# Fitting a minibinder to a MarR-type helix-turn-helix domain

How do you grip a surface that offers so little to hold? Our target is an HTH marR-type domain-containing protein from Myxococcota. The site is a helix rich in small side chains, bordered by arginines, so a binder must negotiate both shallow relief and positive charge.

Here is the target: MSSRPDAAESLGPALAFLERLWALNHALEQLSGQMAKRLGVTAQQRLIIRCVGKFPGVPAGQLASLLHLDPGTISASLARLEAKGLIERKRDQKDQRRTWLGLTDAGRALDCSTPGTVECAVEALLAGTHVSDIEATARVLSSLRAHLEQQLEP

And here is our starting binder, 70 residues long: SMSEEAQKLYDTVASAVEAGGLSLDELDKLMMKAFAPMSEEDAKEFLARFEREFPDAFRDWYNDYFGYDQ

In silico complex, binder last:
């Protein structure tokens, strides 16, 4: 009997691509859960800490836009980080309709390269990958995001 | 839909808004206390419901929290 075809090949290109996306998402979720248990923060919460550390005084709305997070997600994440004493909010003295973010001392202690994180895995990948492949991948991911957004109804 | 815990937190905030007289700072404190124990999925549903049921309060809180940028 002839050998069976590779399961990925029999899915066709669109479904094969989706299978890879689902596998990637699963790996992210697993590592984020492990981070939450070990470090006390999820992958997303750590990314927020790292962004606030890189851009001290970043307005919360700008952070939400930068991370492509909807209001509920970013609000829940910020509230949890604030409750843990890792970030703080202050109303802008010049425009009281603005709130800006900073790290507390405890938050700054987490604002560093850390093993066992999604960031660490991404750094390892980038160090071993040609710049042209990185750039092509970024373009494809950006294009996929745009196509998905076009399918969203108002 | 929201978990039972998130629904209790929603009812607490909703009751306070319905009672009236709540300052924006008081609303913010209630919202932050509600969000601290929530999953991200529950928080999304919470805000969607809050926007539907209390659109003026939601708009004031959201703009204060995230800014009035264009």
């Amino acid at each position: 009997m002839s050998s069976r075809p590779d399961a990925a090949e029999s899915l066709g290109p669109a479904l094969a691509f989706l299978e890879r996306l689902w596998a990637l998402n699963h790996a992210l979720e697993q590592l984020s859960g492990q981070m939450a248990k070990r470090l006390g923060v999820t992958a997303q919460q750590r990314l927020i800490i790292r962004c606030v550390g890189k851009f001290p005084g970043v307005p919360a709305g700008q952070l939400a836009s930068l991370l492509h997070l909807d209001p509920g997600t970013i609000s829940a994440s910020l509230a949890r980080l604030e409750a843990k004493g890792l970030i703080e909010r202050k109303r802008d003295q010049k425009d009281q309709r603005r709130t800006w973010l900073g790290l507390t001392d405890a938050g700054r202690a987490l604002d560093c390269s850390t093993p066992g994180t999604v960031e660490c895995a991404v750094e390892a990948l980038l160090a071993g990958t040609h710049v042209s492949d990185i750039e092509a991948t970024a373009r494809v991911l950006s294009s996929l995001r745009a196509h998905l957004e076009q399918q969203l109804e108002p | 839909s929201m978990s039972e815990e998130a629904q209790k937190l929603y009812d607490t905030v909703a009751s306070a808004v319905e009672a009236g007289g709540l300052s924006l700072d008081e609303l913010d404190k209630l919202m932050m206390k509600a969000f601290a124990p929530m999953s991200e999925e529950d928080a999304k549903e919470f805000l969607a419901r809050f926007e539907r049921e209390f659109p003026d309060a939601f708009r004031d809180w959201y703009n204060d929290y995230f800014g009035y940028d264009q």

Nothing here is measured: the structures are computed, and every verdict on binding comes from a prediction about the interface. Each trial modifies the best design so far, which we call the reference. Changed residues always belong to the binder, and the partners they touch to the target.

## Along the target's central helix

Trial 1 makes Ala43→Lys, Leu47→Met and Tyr68→Leu. In the binder's third helix, Ala43 rests on target Ala76 and Leu47 on Gly72, while the loop residue Tyr68 has no steady partner. The set is predicted to be very harmful, and no reliable binding arrangement emerges. Lysine may be too long for alanine's space, but we cannot separate the changes.

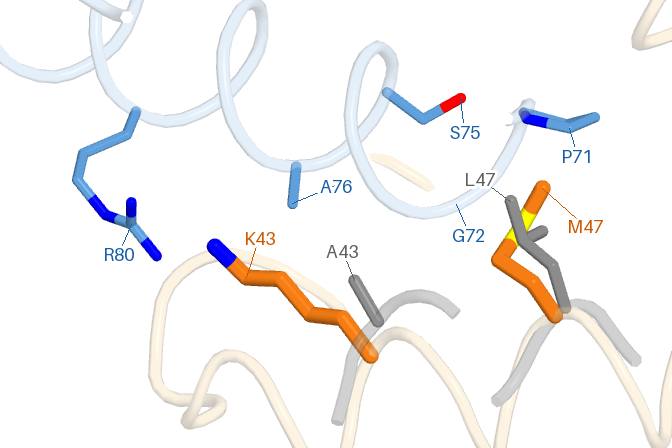
Leu47→Met and Ala43→Lys near target Gly72 and Ala76, with old side chains gray, new ones orange and target residues blue. Each close-up shows one of several predicted models, with close polar atoms joined by dashes; a bond that most other predictions lack is treated as absent in the text.

Trial 2 pairs Ala43→Leu, again opposite target Ala76, with Met38→Trp, at a loop position that grazes Arg80. This is predicted to be harmful, and the binder's placement becomes uncertain. Both changes add bulk, so crowding is plausible.

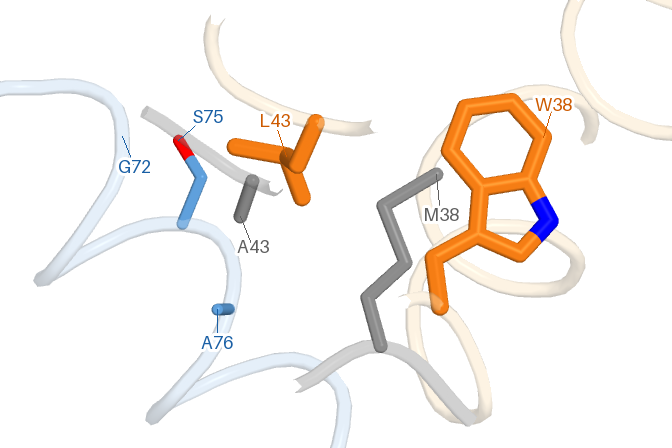
Ala43→Leu and Met38→Trp, with target Gly72, Ser75 and Ala76.

Trial 3 brings Glu40→Asp and Asp64→Ala. Glu40 hydrogen-bonds to target Gln44 and Ser77 and leans on Thr73; Asp64, in the fourth helix, forms a salt bridge with Arg91. The pair is predicted to be helpful and becomes the reference. Asp40 now pairs with target Arg80, while Ala64 merely brushes Arg97 to Thr99. Elsewhere, binder Met32, Ala36 and Tyr68 gain packing on target Leu78, Ala79 and Arg98, respectively, and Ala43 leaves Ala76. The shorter side chains may let the helices settle differently.

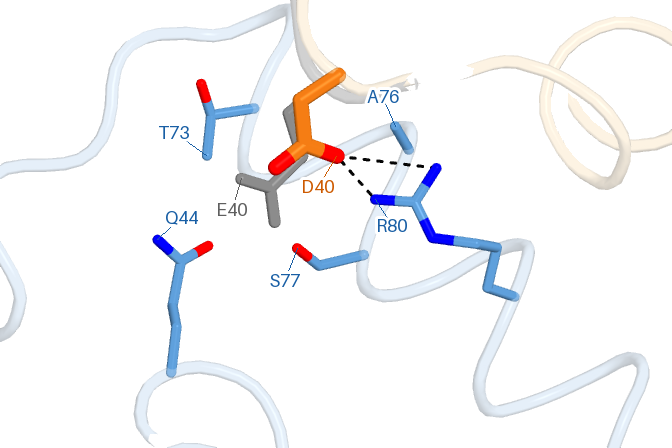
Glu40→Asp among target Gln44, Thr73, Ser77 and Arg80.

## The fourth helix and its neighbours

Trial 4 combines Asp40→Ile, Ala43→Tyr and Phe66→Asn. The old residues meet target Arg80, Gly72 and Ile74, respectively. Predicted to be severely harmful, the combination yields no trustworthy complex. Losing a charge pair, enlarging a small residue and making a greasy contact polar could each contribute.

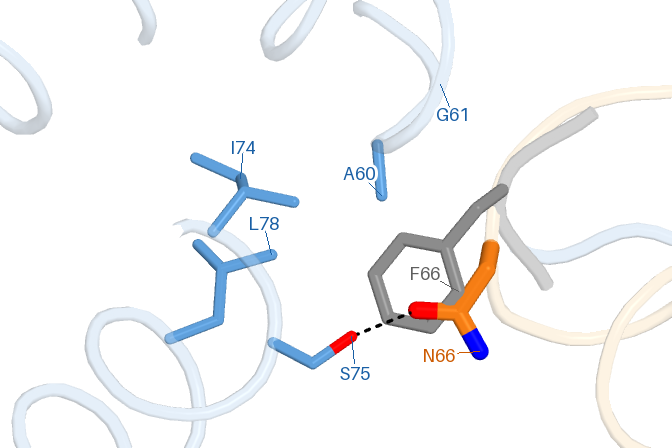
Phe66→Asn beside target Ala60, Gly61 and Ile74.

Trial 5 is a single change, Trp61→Gln, at a residue that only skims target Ser75. It is predicted to be very harmful, leaving the binder without a dependable position. So slight a contact does not explain this; perhaps the large ring supports the binder's own fold.

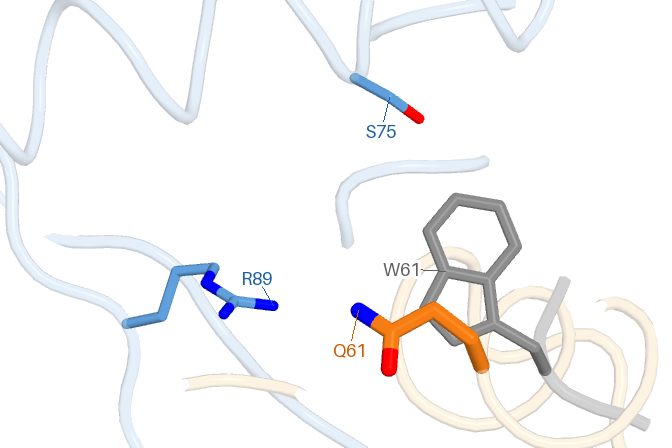
Trp61→Gln, with target Ser75 and Arg89.

In trial 6, Phe66→Met replaces the ring lying against target Ile74. The change is predicted to be helpful, and we carry it forward. Met66 packs on target Ala60 and makes a backbone-to-backbone hydrogen bond with Gly61, although binder Tyr68 lets go of Arg98. A flexible nonpolar chain probably allows the two backbones to approach more closely.

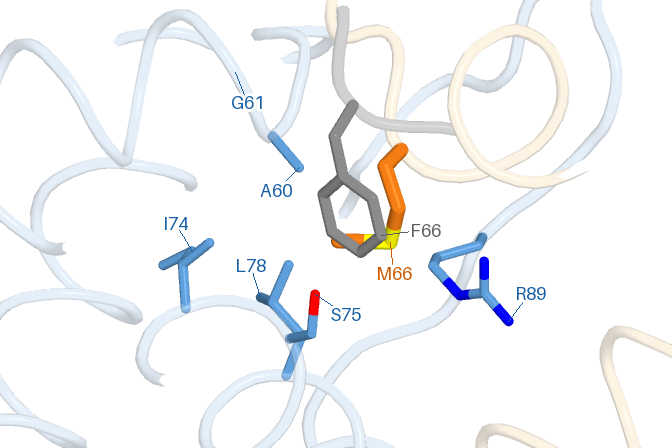
Phe66→Met near target Ala60, Gly61 and Ile74.

Trial 7 makes Asp25→Asn, Asp28→Ser, Lys44→Ala and Tyr62→Phe. The aspartates, in the second helix, form salt bridges with target Arg91 and Arg89; Lys44 lies against Asp70, and Tyr62 against Pro71. Together the changes are predicted to be strongly harmful, with no convincing docked structure. Removing charges that complement the target is a likely cause.

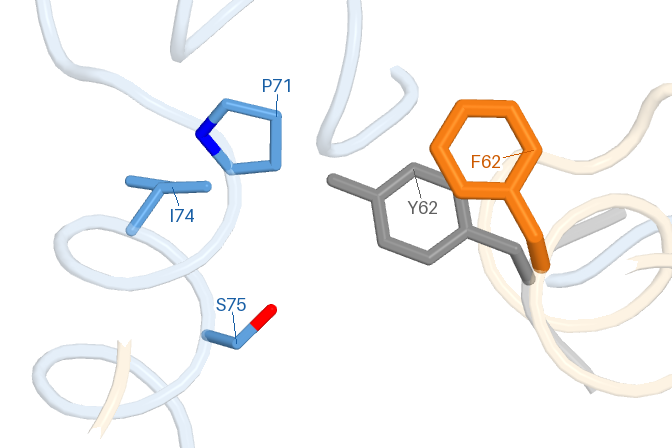
Tyr62→Phe, laid onto the earlier design's pose, with target Pro71, Ile74 and Ser75.

For trial 8 we have Asp28→Thr, Asp40→Glu, Ala64→Val and Tyr65→Phe. The aspartates pair with target Arg89 and Arg80. Ala64 touches Arg97 and hydrogen-bonds through its backbone to Thr99, while Tyr65 packs on Arg89 and hydrogen-bonds to Arg91. The result is predicted to be harmful. Phe65 spreads across target Ala60, Ser75, Leu78 and Arg89, and Val64 keeps similar partners. But Thr28 has no steady contact, and Glu40 trades Arg80 for Gln44. Those lost salt bridges may outweigh the gains, which include one between binder Lys44 and target Asp70.

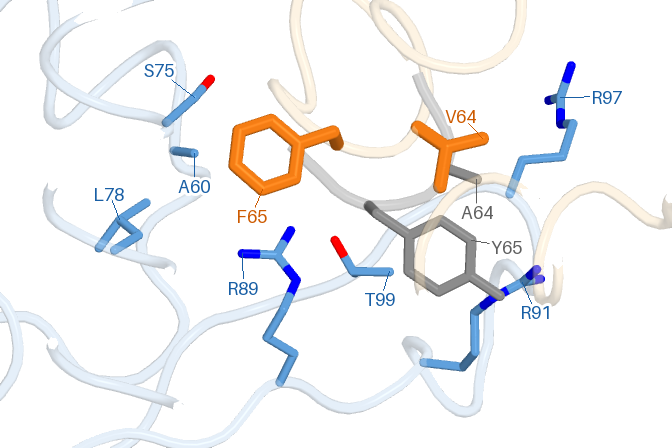
Tyr65→Phe and Ala64→Val, with target Ala60, Leu78, Arg89 and Thr99.

Trial 9 takes Tyr65→Phe with Ala64→Tyr and Phe54→His. Positions 64 and 65 start with the contacts just described, and Phe54, in a loop, has no lasting partner. This set is predicted to be helpful and gives us a new reference. Phe65 settles on target Ala60, Ile74, Ser75 and Leu78, while Tyr64 packs on Arg91 and Thr99, retaining a backbone hydrogen bond to the latter. His54 stays off the interface. Without its hydroxyl, ring 65 may better suit that largely nonpolar patch, though no trial tests it alone.

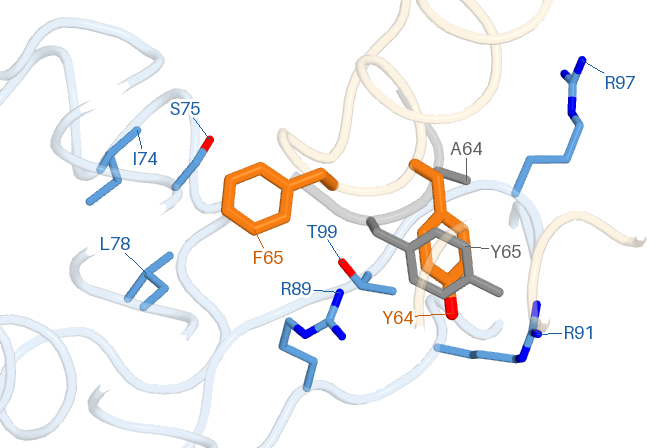
Tyr65→Phe and Ala64→Tyr, with target Ile74, Leu78, Arg91 and Thr99.

Trial 10 introduces Asp28→His, Phe65→Met, Met66→Gln and Gly67→Asp. Asp28 pairs with target Arg89, and Phe65 covers the nonpolar patch. Met66 touches Ala60, Gly61 and Pro71, with backbone bonds to the first two, and Gly67 grazes Pro59, Arg98 and Thr99. Here the changes are predicted to be very harmful, and no clear binding mode survives. Possible causes include lost packing, lost charge and the loss of glycine's backbone freedom.

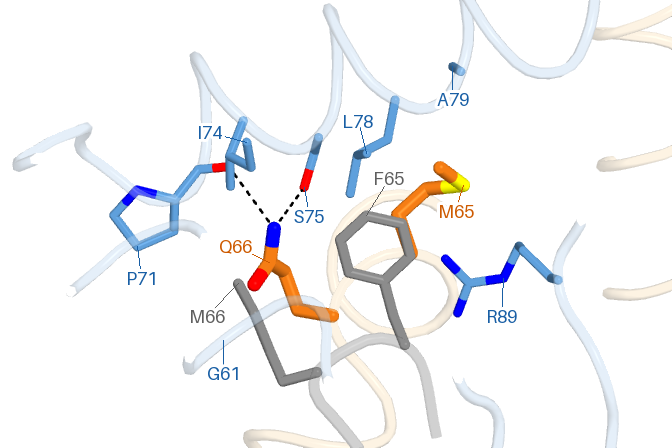
Phe65→Met and Met66→Gln, with target Gly61, Pro71, Ile74 and Leu78.

## The helical face and its arginine border

Trial 11 makes Asp28→Met, Met32→Trp, Ala36→Lys and Asp40→Tyr. The aspartates hold target Arg89 and Arg80, Met32 lies across Leu78, Ala79 and Arg89, and Ala36 sits on Ala79. This is predicted to be severely harmful, with the complex left poorly defined. Every replacement is larger, and the binder grows more positive opposite arginines, so shape and charge may both be at fault.

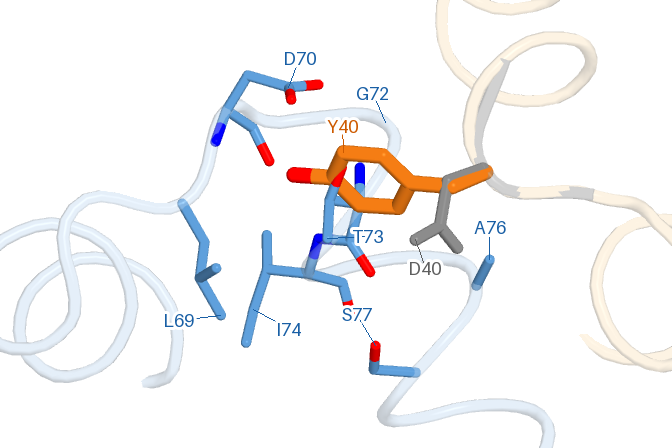
Asp40→Tyr, laid onto the earlier design's pose, near target Asp70, Thr73 and Ser77.

Trial 12 tries Met32→Asn, Lys44→Ala and Phe65→Leu. Met32 and Phe65 both pack around target Leu78, whereas Lys44 only brushes Asp70 and Gly72. The trio is predicted to be very harmful, and the model cannot place the binder with confidence. Thinning the nonpolar cover around Leu78 is a reasonable suspect.

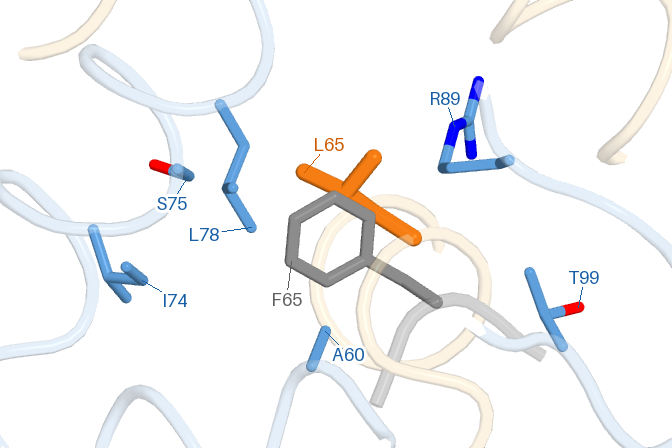
Phe65→Leu, with target Ala60, Ile74, Ser75 and Leu78.

In trial 13, Asp25→Asn, Ala43→Leu and Phe65→Pro alter the partners of target Arg91, Gly72 and the nonpolar patch, respectively. They are predicted to be strongly harmful, and no reliable arrangement results. Proline lacks the backbone hydrogen a helix uses and may distort the fourth helix, though the other changes could matter too.

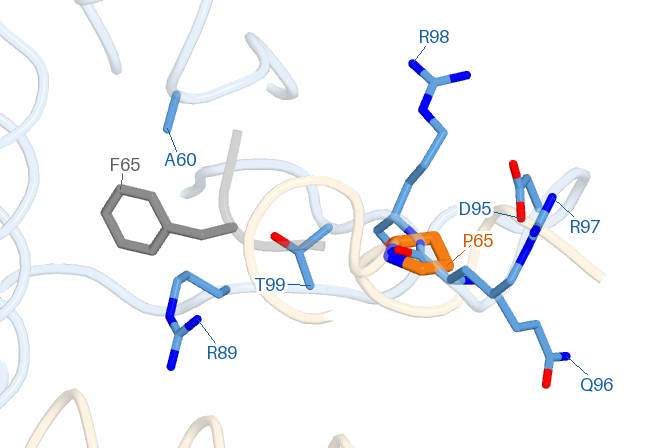
Phe65→Pro, laid onto the earlier design's pose, with target Ala60, Arg89 and Arg98.

Trial 14 combines Asp40→His, Leu47→Gln, Tyr62→Ser and Tyr64→Glu. Asp40 touches target Thr73 and pairs with Arg80, Leu47 and Tyr62 both rest on Pro71, and Tyr64 lies against Arg91 and Thr99. The combination is predicted to be helpful, so it becomes the reference.

The binder shifts on the target. Glu64 forms salt bridges with target Arg91 and Arg98, and Gln47 packs on Pro71 and Gly72 while hydrogen-bonding to Ser75. His40 keeps only Thr73, Ser62 just grazes Trp100, and Phe65 leaves Ala60, Ile74 and Ser75. Binder Phe35 gains target Ala76, Ala36 bonds through its backbone to Arg80, and Lys44 pairs with Asp70. The new polar network probably repays the lost packing, but the four changes share the credit.

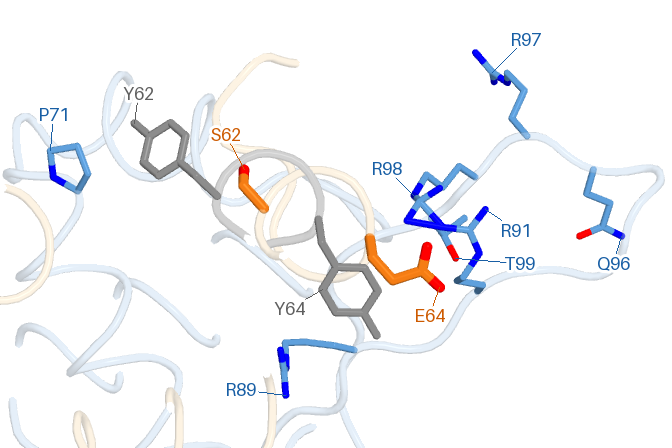
Tyr64→Glu and Tyr62→Ser, with target Pro71, Arg91 and Arg98.

## Around target Ser75 and Gly61

Trial 15 makes only Gln47→His, at the residue touching target Pro71, Gly72 and Ser75. It is predicted to be very harmful. Yet His47 keeps those partners, including the hydrogen bond, so local contacts do not explain the drop. Farther away, amid some gains, binder Lys44 loses its salt bridge to target Asp70, Met66 leaves Arg89, and Gly67 loses its backbone bond to Gly61. The rigid ring may nudge the whole binder out of register.

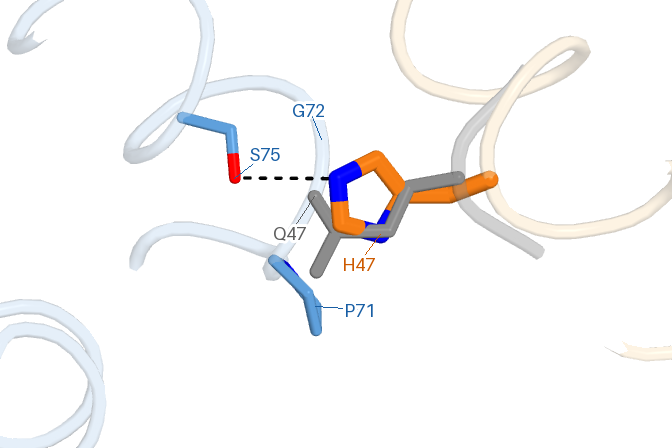
Gln47→His facing target Pro71, Gly72 and Ser75.

Trial 16 is Met66→Leu. The methionine packs on target Ala60 and Arg89, with a backbone bond to Ala60. This modest swap is predicted to be severely harmful. Leu66 still touches Ala60, but leaves Arg89 and bonds to Gly61 instead. Binder Gln47 loses its bond to target Ser75, Gly67 its bond to Gly61, and Tyr68 its packing on Ala60. Like phenylalanine earlier, branched leucine may fit less readily than slender methionine.

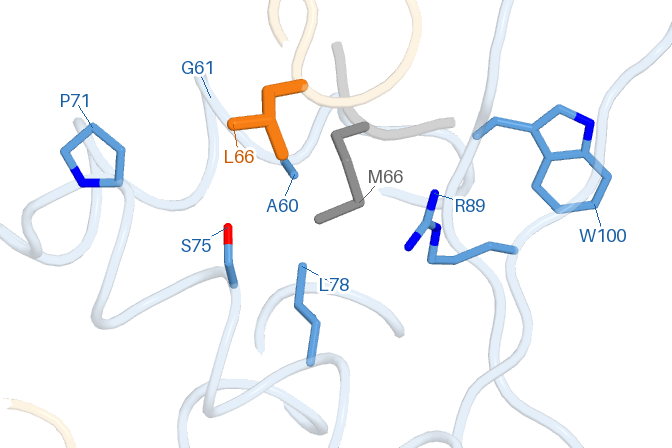
Met66→Leu among target Ala60, Gly61 and Arg89.

Trial 17 joins Phe35→Leu with Phe65→Tyr. Phe35, in the second helix, covers target Ser75 and Ala76; Phe65 now only skims Arg89 and Trp100. The pair is predicted to be very harmful. Leu35 retains just Ser75, and Tyr65 packs on Arg91. Despite gains elsewhere, binder Gln47, Met66 and Gly67 lose their contacts with target Pro71, Arg89 and Gly61. Either the reduced cover or the added hydroxyl could unsettle the fit.

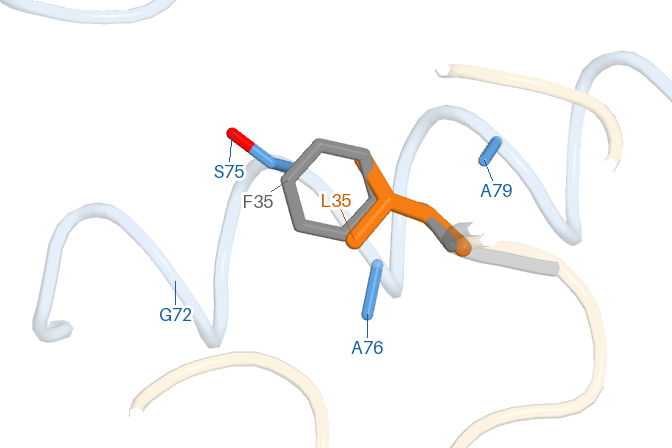
Phe35→Leu over target Ser75 and Ala76.

Trial 18 makes Gln47→Asn and Tyr68→Leu. Gln47 holds target Pro71, Gly72 and Ser75. Tyr68 by now packs on Ala60, Gly61 and Pro71, hydrogen-bonding to Ser75 and to the backbone of Pro71. These changes are predicted to be strongly harmful. Both replacements make only glancing contact, binder Phe35 leaves target Ala76, and Lys44 leaves Asp70. Some backbone bonds form elsewhere, but asparagine probably falls short, and leucine has no hydroxyl to offer.

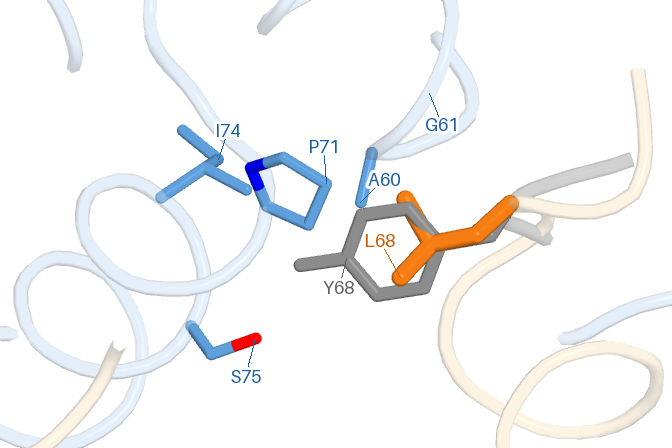
Tyr68→Leu beside target Ala60, Gly61, Pro71 and Ser75.

## What this target wants

The overall best is the design from trial 14, with a confidently modelled interface and binding predicted to be far better than at the start. It carries His40, Gln47, His54, Ser62, Glu64, Phe65 and Met66.

Its sequence is: SMSEEAQKLYDTVASAVEAGGLSLDELDKLMMKAFAPMSHEDAKEFQARFEREHPDAFRDWSNEFMGYDQ

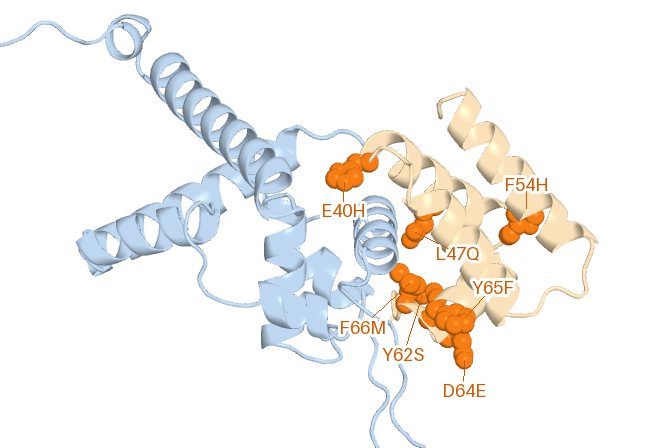
The whole final complex, target pale blue and binder pale orange, with side chains that differ from the start as orange spheres.

The predictions favor acids at binder positions 28 and 64, facing target Arg89, Arg91 and Arg98, and lysine at 44 opposite Asp70. Along the target helix, they favor nonpolar cover from binder Met32 and Phe35, with small residues at 36 and 43. Around target Ser75, they favor the reach and hydrogen bonding of binder Gln47 and Tyr68. Beside target Ala60 and Gly61, flexible Met66 and Gly67 let backbone meet backbone.

They argue against crowding the shallow helix, removing the charge at 28, or giving up the aromatic rings at 61 and 65. Much of this rests on grouped changes. The clearest warnings come from single ones: glutamine at 61, histidine at 47 and leucine at 66 are each predicted to weaken binding sharply.